Student: The target is RsmD, a 16S rRNA guanine methyltransferase from Pseudomonadota, and the binder is a nanobody. Where do they meet?

Target sequence: MAAGKHTKHSNRVRIIGGQCRGRKLSFTSADGLRPTPDSVREKLFNWLGQDLTGKTVLDLFGGSGALGIEAASRNAKRVLISDNNRQTVQTLQKNSRELGLGQVQIVCSDGIAYLKTVSEQFDVVFLDPPFAWQDWQILFDALKPCLNPRAFVYLEAGTLPDIPDWLTEYREGKSGQSTFELRVFQVAE

Starting nanobody: QLQLVETGGGLVKPGGSLRLSCVVSGFTSRPGFLAWVRQAPGKELEWVSDILTGSGSIYYADSVKGRFTISTDNAKNTLYLQMSSLKPEDTAVYYCARGEGLNIRNYEYWGQGTQVTVSS

The two are predicted to dock like this:
């Protein structure tokens, strides 16, 4: 059963670093909602360089907010969190408000639809869709114009898809049944 | 345990060219960014260009794209920055730096810097 009926240990995730270090995010249960583990998040933000001052961040499959809110706590200039579940969005908005993170914007949208309408570009993008999600090729096509040069893109899946050559290998790891990679955007020519 | 030494700075007229070199000595265990970073008088550090070790992927700041070329000579453990069409706003101390992640200010290894002055 997915986490979410208990508020004690299974429905909370800790902010690891930055201005909100030690604070906890509460989240409600949704089918398949599982926050990225502390160890994976700690590794990811070490790979990103710990501090995100001046950077724009997109968390396309927000969930509990574990990735996007962590980035905001680490001084990201702007963090956009998207999730298509209205209850999840409402919880994200409450958590962000209670933490005083005014640079966080949360939208209720399908991730690919959001990418097709957004006019801004990002330095860091988190892609942590549900494991059954299959629209990777469409996602990559919509994502490419939204990336600043040298942007970092995090991908997590049970089995990673074929990743385009414009996302250059940088770091990788495994946790339980999932594989995750951090890649760097390179514009051909 | 990693040392970086820049050379090649100097005085040049606008429109001119210079080639900076950075000799890299020591050892690192994994891929990272080998970068040129500059600081003009009274300004913040500005990332110029870098190469991701391992893949060889190359990145440029918009302000230098088309005018500067980064390269390496692995036999000599040397990073280069070929600068052409130099402008007065390119005047700065140029640093060679090595690090990981997004923010150059947190990179672990820095050279001493080499002065580039573009003036009539």
């Amino acid at each position: 059963m997915a986490a979410g009926k208990h508020t004690k240990h299974s429905n909370r995730v800790r902010i690891i670093g930055g201005q909100c270090r030690g604070r906890k995010l509460s989240f409600t249960s949704a089918d398949g909602l599982r926050p990225t583990p502390d160890s994976v998040r700690e590794k990811l933000f070490n790979w990103l360089g710990q501090d995100l001052t001046g950077k724009t961040v997109l968390d396309l499959f927000g969930g509990s907010g574990a990735l996007g809110i962590e980035a905001a706590s680490r001084n990201a200039k702007r963090v956009l969190i998207s999730d298509n579940n209205r209850q999840t969005v409402q919880t994200l908005q409450k958590n962000s408000r209670e933490l005083g993170l005014g640079q966080v914007q949360i939208v209720c949208s399908d991730g690919i639809a959001y990418l097709k309408t957004v006019s801004e570009q990002f330095d860091v993008v988190f892609l942590d869709p549900p494991f059954a999600w299959q629209d990777w090729q469409i996602l990559f096509d919509a994502l490419k114009p939204c990336l600043n040069p040298r942007a970092f893109v995090y991908l997590e899946a049970g089995t990673l898809p074929d990743i385009p050559d414009w996302l250059t290998e940088y770091r990788e790891g495994k946790s339980g049944q999932s594989t995750f990679e951090l890649r760097v955007f390179q514009v051909a020519e | 345990q990693l040392q970086l030494v820049e050379t090649g700075g100097g005085l040049v007229k606008p429109g001119g060219s210079l080639r900076l070199s950075c000799v890299v000595s020591g050892f690192t265990s994994r891929p990272g960014f080998l970068a040129w970073v500059r600081q003009a008088p009274g300004k913040e550090l500005e990332w110029v260009s870098d190469i991701l070790t391992g893949s060889g992927s190359i990145y440029y700041a918009d302000s230098v794209k088309g005018r500067f070329t980064i390269s390496t000579d692995n036999a000599k453990n040397t990073l280069y920055l070929q600068m052409s069409s130099l402008k007065p706003e390119d005047t700065a101390v140029y640093y060679c730096a090595r690090g990981e992640g997004l923010n150059i200010r947190n990179y672990e290894y820095w050279g001493q810097g080499t002065q580039v002055t573009v003036s009539s």

Tutor: The modelled site includes target strand residues Lys55, Arg150, Phe152, Tyr170 and Arg171, along with Leu48 on a helix and loop residues such as Asp51 and Gln186. Numbering runs sequentially along each chain, with no antibody scheme. All structures and binding outcomes here are computed predictions, with no measurements behind them.

Student: The first round is Asn103Tyr, in the binder's CDR3. The asparagine hydrogen-bonds to the backbone of target Asp51. Say whether this mutation raises predicted binding.

Tutor: It doesn't; it lowers it sharply, and no reliable bound arrangement emerges. A small amide suits an exposed backbone group, and a bulky ring probably cannot reproduce that geometry. The starting sequence remains the working design.

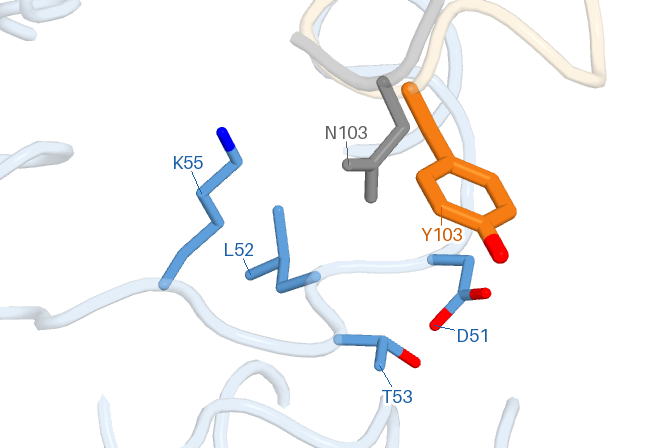
Asn103Tyr near target Asp51, Leu52, Thr53 and Lys55, with the old side chain gray, the new one orange and target residues blue. Each close-up shows one of several predicted models, with close polar atoms joined by dashes; the description keeps to bonds found in a majority of the models.

Student: Arg105, also in CDR3, has no lasting contact with the target. Does Arg105Ala make the binder stick better?

Tutor: Yes, predicted binding improves, and Ala105 enters the working design. Alanine makes no steady contact either, although binder Ser57 now rests against target Gln186. Shedding a positive charge may help at a site with several basic residues, but the contacts offer no clear explanation.

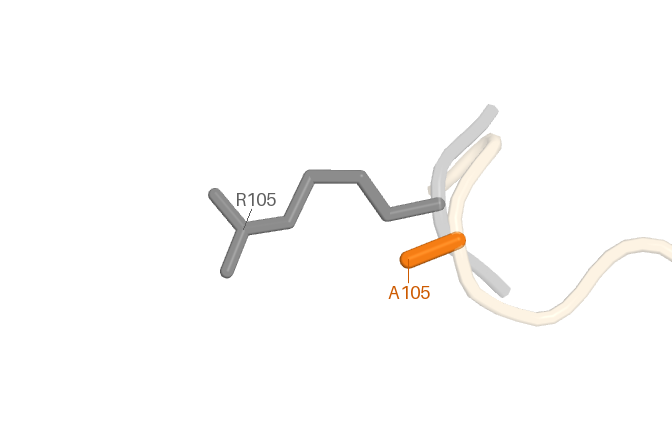
Arg105Ala, with no target residue near enough to draw.

Student: In CDR1, Arg30 lies against target Arg171 despite their like charges. Is Arg30Thr neutral for binding?

Tutor: No, it is predicted to be detrimental, so Arg30 stays. Threonine only grazes target Arg171. Arginines can stack their flat ends together, and the long side chain's packing may be worth more than relief from repulsion.

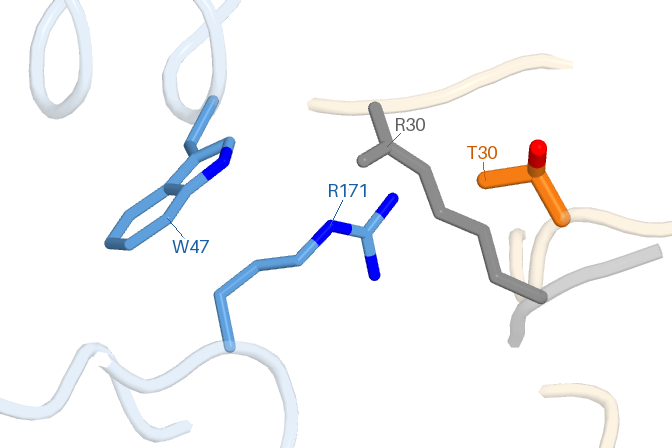
Arg30Thr beside target Trp47 and Arg171.

Student: Consider Leu102Ile in CDR3. The leucine contacts target Lys55 and Phe152, and its backbone hydrogen-bonds to that of target Leu48. Does the mutation raise, lower or preserve binding?

Tutor: It raises predicted binding and is carried forward. Isoleucine keeps those interactions, adds packing against target Asp123 and gains a hydrogen bond from its backbone to target Arg150, while binder Ser57 loses its hydrogen bond to target Gln186. Branching closer to the backbone may seat the loop better while still covering the target's aromatic ring.

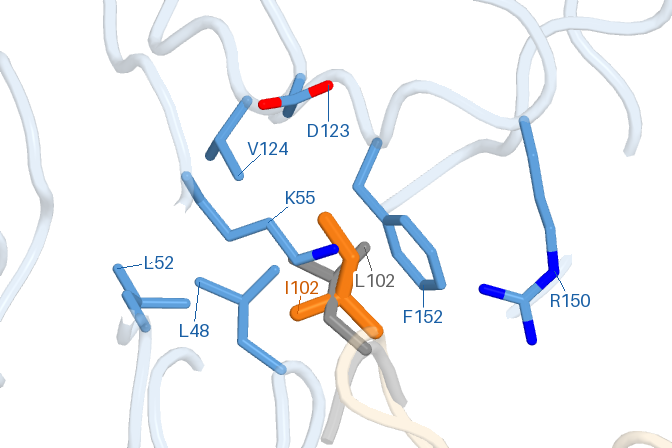
Leu102Ile among target Leu48, Lys55, Asp123, Arg150 and Phe152.

Student: Ile58 in CDR2 only brushes target Gln186. Say whether Ile58Leu raises binding.

Tutor: It doesn't; computed binding is about flat, and the working design keeps Ile58. Leucine has the same marginal contact, so there is probably little target surface here to distinguish the two shapes.

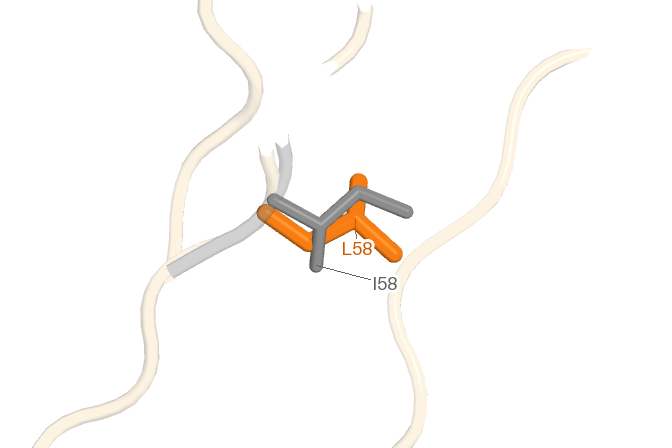
Ile58Leu, with no target residue close enough to be shown.

Student: Tyr59 in CDR2 lies across target Arg150, Val184, Phe185 and Gln186 and hydrogen-bonds to target Thr168. Does Tyr59Ser give a better grip?

Tutor: No, predicted binding stays roughly where it was, and Tyr59 is retained. Serine only skims that surface. Elsewhere, binder Leu52 gains contact with target Thr168, the binder's Gly101 backbone bonds to target Arg150, and binder Asp50 loses its packing against that arginine. The gains may offset the losses, or the ring may contribute less than its contacts suggest.

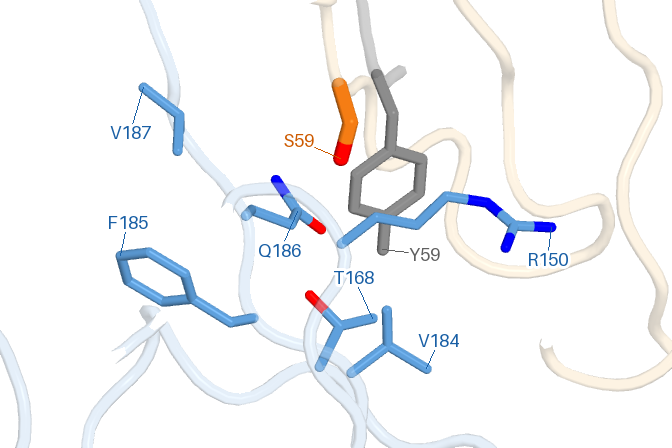
Tyr59Ser with target Arg150, Thr168 and Val184 through Val187.

Student: Binder Ile102 touches target Lys55, Asp123 and Phe152, and its backbone bonds to target Leu48 and Arg150. Is Ile102Met a neutral change?

Tutor: No, modelled binding weakens, so isoleucine stays. Methionine keeps the packing and the Leu48 bond, adds packing against target Leu48 and Val124, and loses the Arg150 bond. Binder Ser57 regains its bond to target Gln186. Since isoleucine outperforms both leucine and methionine, its stiffer, beta-branched shape may matter more than touching extra residues.

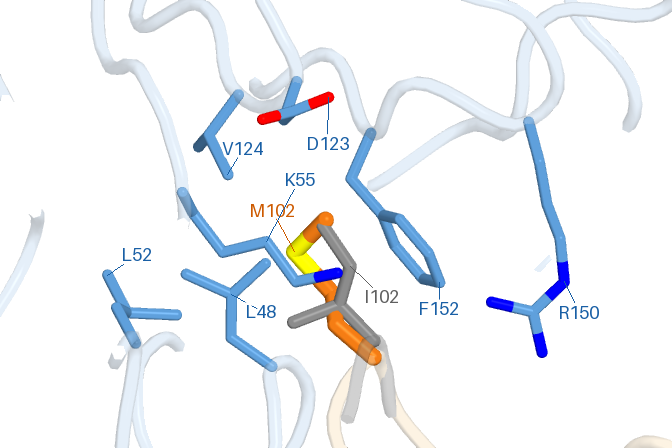
Ile102Met among target Leu48, Lys55, Asp123, Val124, Arg150 and Phe152.

Student: Consider Gly101Phe. This CDR3 glycine hydrogen-bonds through its backbone to target Tyr170. Does binding rise, fall or hold?

Tutor: It is predicted to fall steeply, with no trustworthy placement of the binder, so glycine remains. There may be no room for a ring where the loop meets the target, or the loop may need backbone angles that glycine adopts most easily.

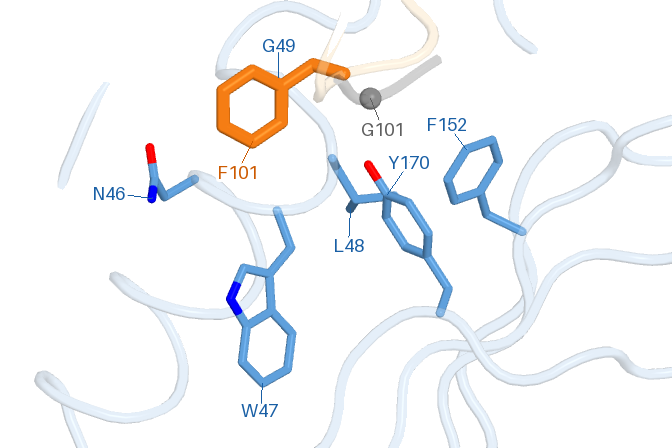
Gly101Phe laid onto the earlier design's pose, near target Trp47, Leu48, Phe152 and Tyr170.

Student: Ser57 in CDR2 now makes only light contact with target Thr168 and Gln186. Say whether Ser57Asp raises binding.

Tutor: It doesn't; predicted binding drops greatly and the complex becomes uncertain, so Ser57 is kept. A carboxylate is costly to pull from water, and neither target neighbor offers a positive charge in return. That is a guess, as such light contacts do not explain so large a loss.

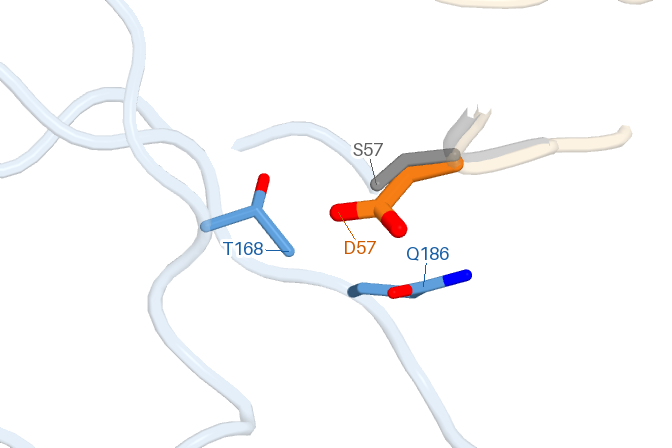
Ser57Asp overlaid on the earlier design's pose, beside target Thr168 and Gln186.

Student: Tyr107 in CDR3 hydrogen-bonds to target Arg150. Does Tyr107Arg make the nanobody hold more tightly?

Tutor: No, it makes predicted binding much worse, and no dependable pose results. Tyrosine's hydroxyl can accept a hydrogen bond from arginine, whereas a second arginine offers donors and a like charge. That mismatch is the likely cause, and Tyr107 stays.

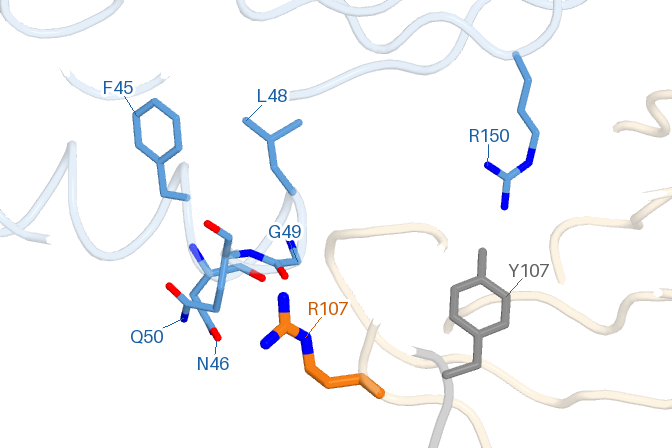
Tyr107Arg placed on the earlier design's pose, near target Asn46, Leu48, Gly49 and Arg150.

Student: Ile104 in CDR3 just grazes target Arg150. Is Ile104Val neutral as far as binding goes?

Tutor: No, it is predicted to be beneficial, and Val104 joins the working design. Valine touches the arginine just as lightly, so the contacts leave the gain unexplained. Perhaps a smaller side chain with the same branching lets the loop settle more easily.

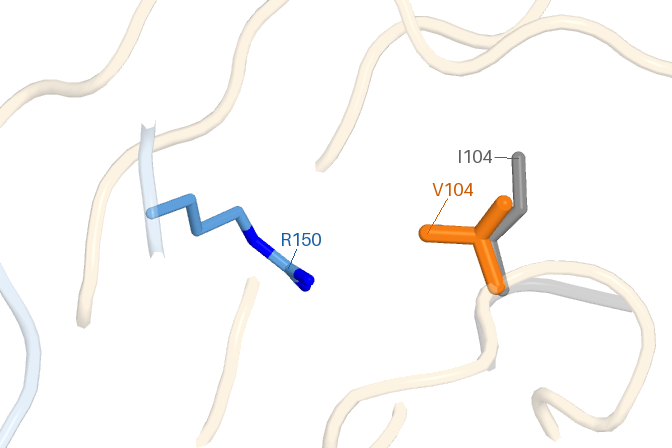
Ile104Val next to target Arg150.

Student: Consider Gly101Ile, replacing the binder glycine whose backbone bonds to target Tyr170. Does it raise, lower or preserve binding?

Tutor: It lowers predicted binding severely and leaves no convincing complex, so Gly101 stays. An aromatic and a branched aliphatic side chain fare alike, which fits either tight space or a need for glycine's backbone freedom.

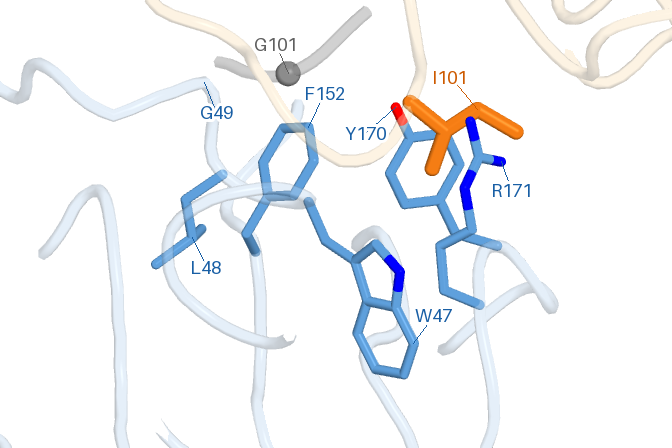
Gly101Ile laid onto the earlier design's pose, among target Trp47, Leu48, Phe152, Tyr170 and Arg171.

Student: Asp50 in CDR2 sits against target Arg150 and forms a salt bridge with it. Say whether Asp50Gly raises binding.

Tutor: It doesn't; expected binding is far weaker, and the binder cannot be placed with confidence. Glycine removes the arginine's charge partner and may also loosen the binder's backbone, either of which could explain the loss. The working design keeps Asp50.

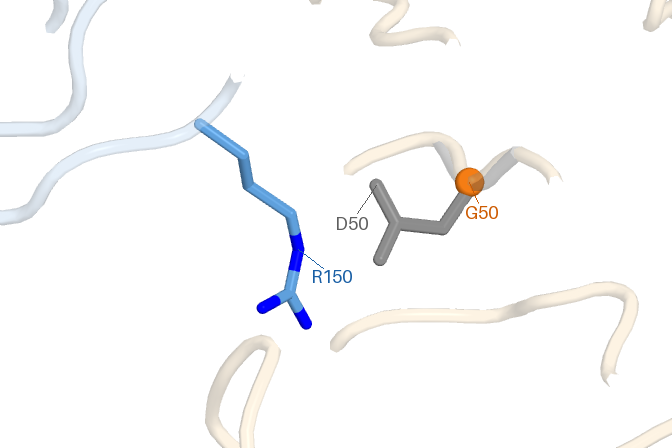
Asp50Gly overlaid on the earlier design's pose, beside target Arg150.

Student: Phe33 in CDR1 nestles against target Arg150, Phe152 and Tyr170. Does Phe33Asp make the binder stick better?

Tutor: No, predicted binding is far worse, with no well-defined complex, so Phe33 stays. Aspartate could in principle pair with the arginine, but it probably puts a charge against two aromatic rings while giving up their nonpolar partner.

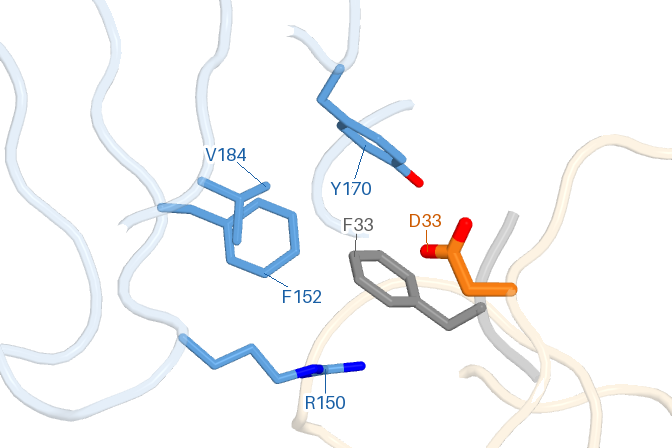
Phe33Asp placed on the earlier design's pose, with target Arg150, Phe152, Tyr170 and Val184.

Student: Phe33Trp puts a larger ring where phenylalanine meets those same target residues. Is that neutral?

Tutor: No, it is predicted to be strongly detrimental and is not kept. Tryptophan retains those contacts, reaches target Val184 and hydrogen-bonds to target Tyr170. Binder Asn103 gains contact with target Lys55, while binder Ser57 loses its packing against target Thr168. The contacts do not account for the drop, though the larger ring may strain the fit.

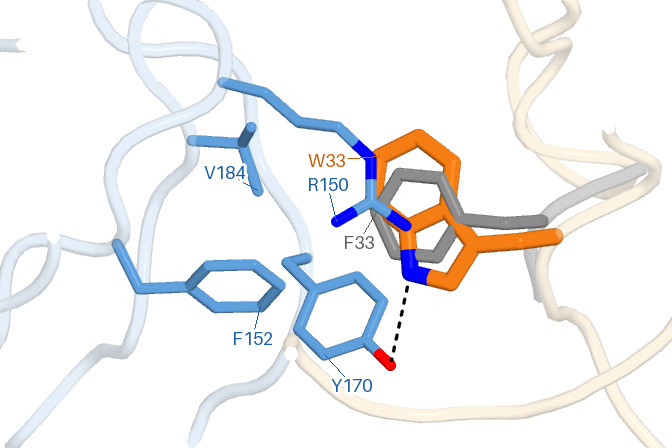
Phe33Trp against target Arg150, Phe152, Tyr170 and Val184.

Student: Consider Phe33Thr for this round, again replacing the ring that touches target Arg150, Phe152 and Tyr170. Does binding rise, fall or hold?

Tutor: It falls a long way in the prediction, and no pose is reliable, so phenylalanine remains. Threonine is probably too short and polar to cover this patch. Together, the substitutions suggest a need for both nonpolar surface and a particular size.

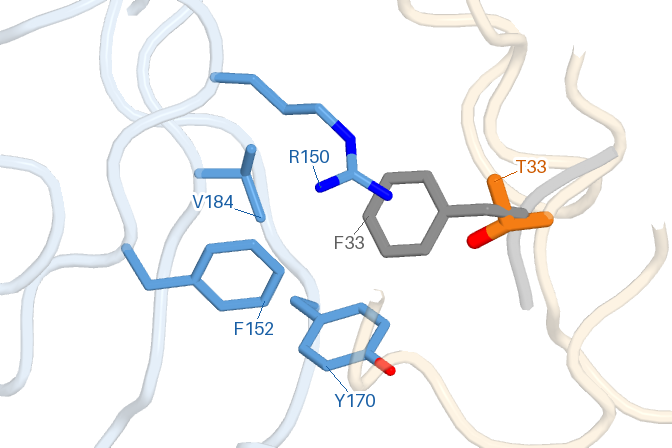
Phe33Thr laid onto the earlier design's pose, near target Arg150, Phe152, Tyr170 and Val184.

Student: Which design comes out best overall?

Tutor: The one carrying Leu102Ile+Ile104Val+Arg105Ala, all in CDR3. It is predicted to bind far better than the start, and its interface is modelled with confidence.

Final nanobody: QLQLVETGGGLVKPGGSLRLSCVVSGFTSRPGFLAWVRQAPGKELEWVSDILTGSGSIYYADSVKGRFTISTDNAKNTLYLQMSSLKPEDTAVYYCARGEGINVANYEYWGQGTQVTVSS

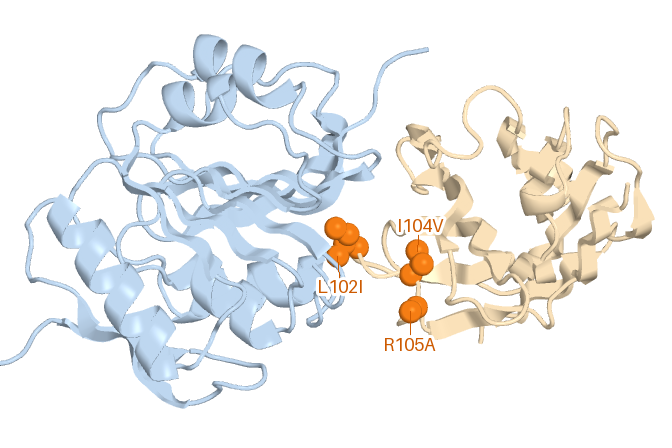
The whole final complex, with the target pale blue, the binder pale orange and side chains that differ from the start as orange spheres.

Student: What does this target want from a binder?

Tutor: The predictions favor closely fitted nonpolar side chains around target Phe152 and Tyr170: phenylalanine at binder position 33 and isoleucine at 102, with Gly101 alongside and the CDR3 backbone bonded to the target. They favor hydrogen-bond acceptors for target Arg150, supplied by binder Asp50 and Tyr107. They also prefer binder Asn103 to tyrosine beside target Asp51, and the long binder Arg30 to threonine against target Arg171.

Where CDR3 makes little contact, the smaller Val104 and Ala105 are favored, while binder positions 58 and 59 tolerate leucine and serine respectively. The predictions argue against bulk at binder positions 101 and 103, a negative charge at 57, a positive charge at 107, removing the acid at 50, and resizing the side chain at 33. Extra contacts alone are a poor guide, since binder Met102 and Trp33 both touch more of the target yet are predicted to bind less well.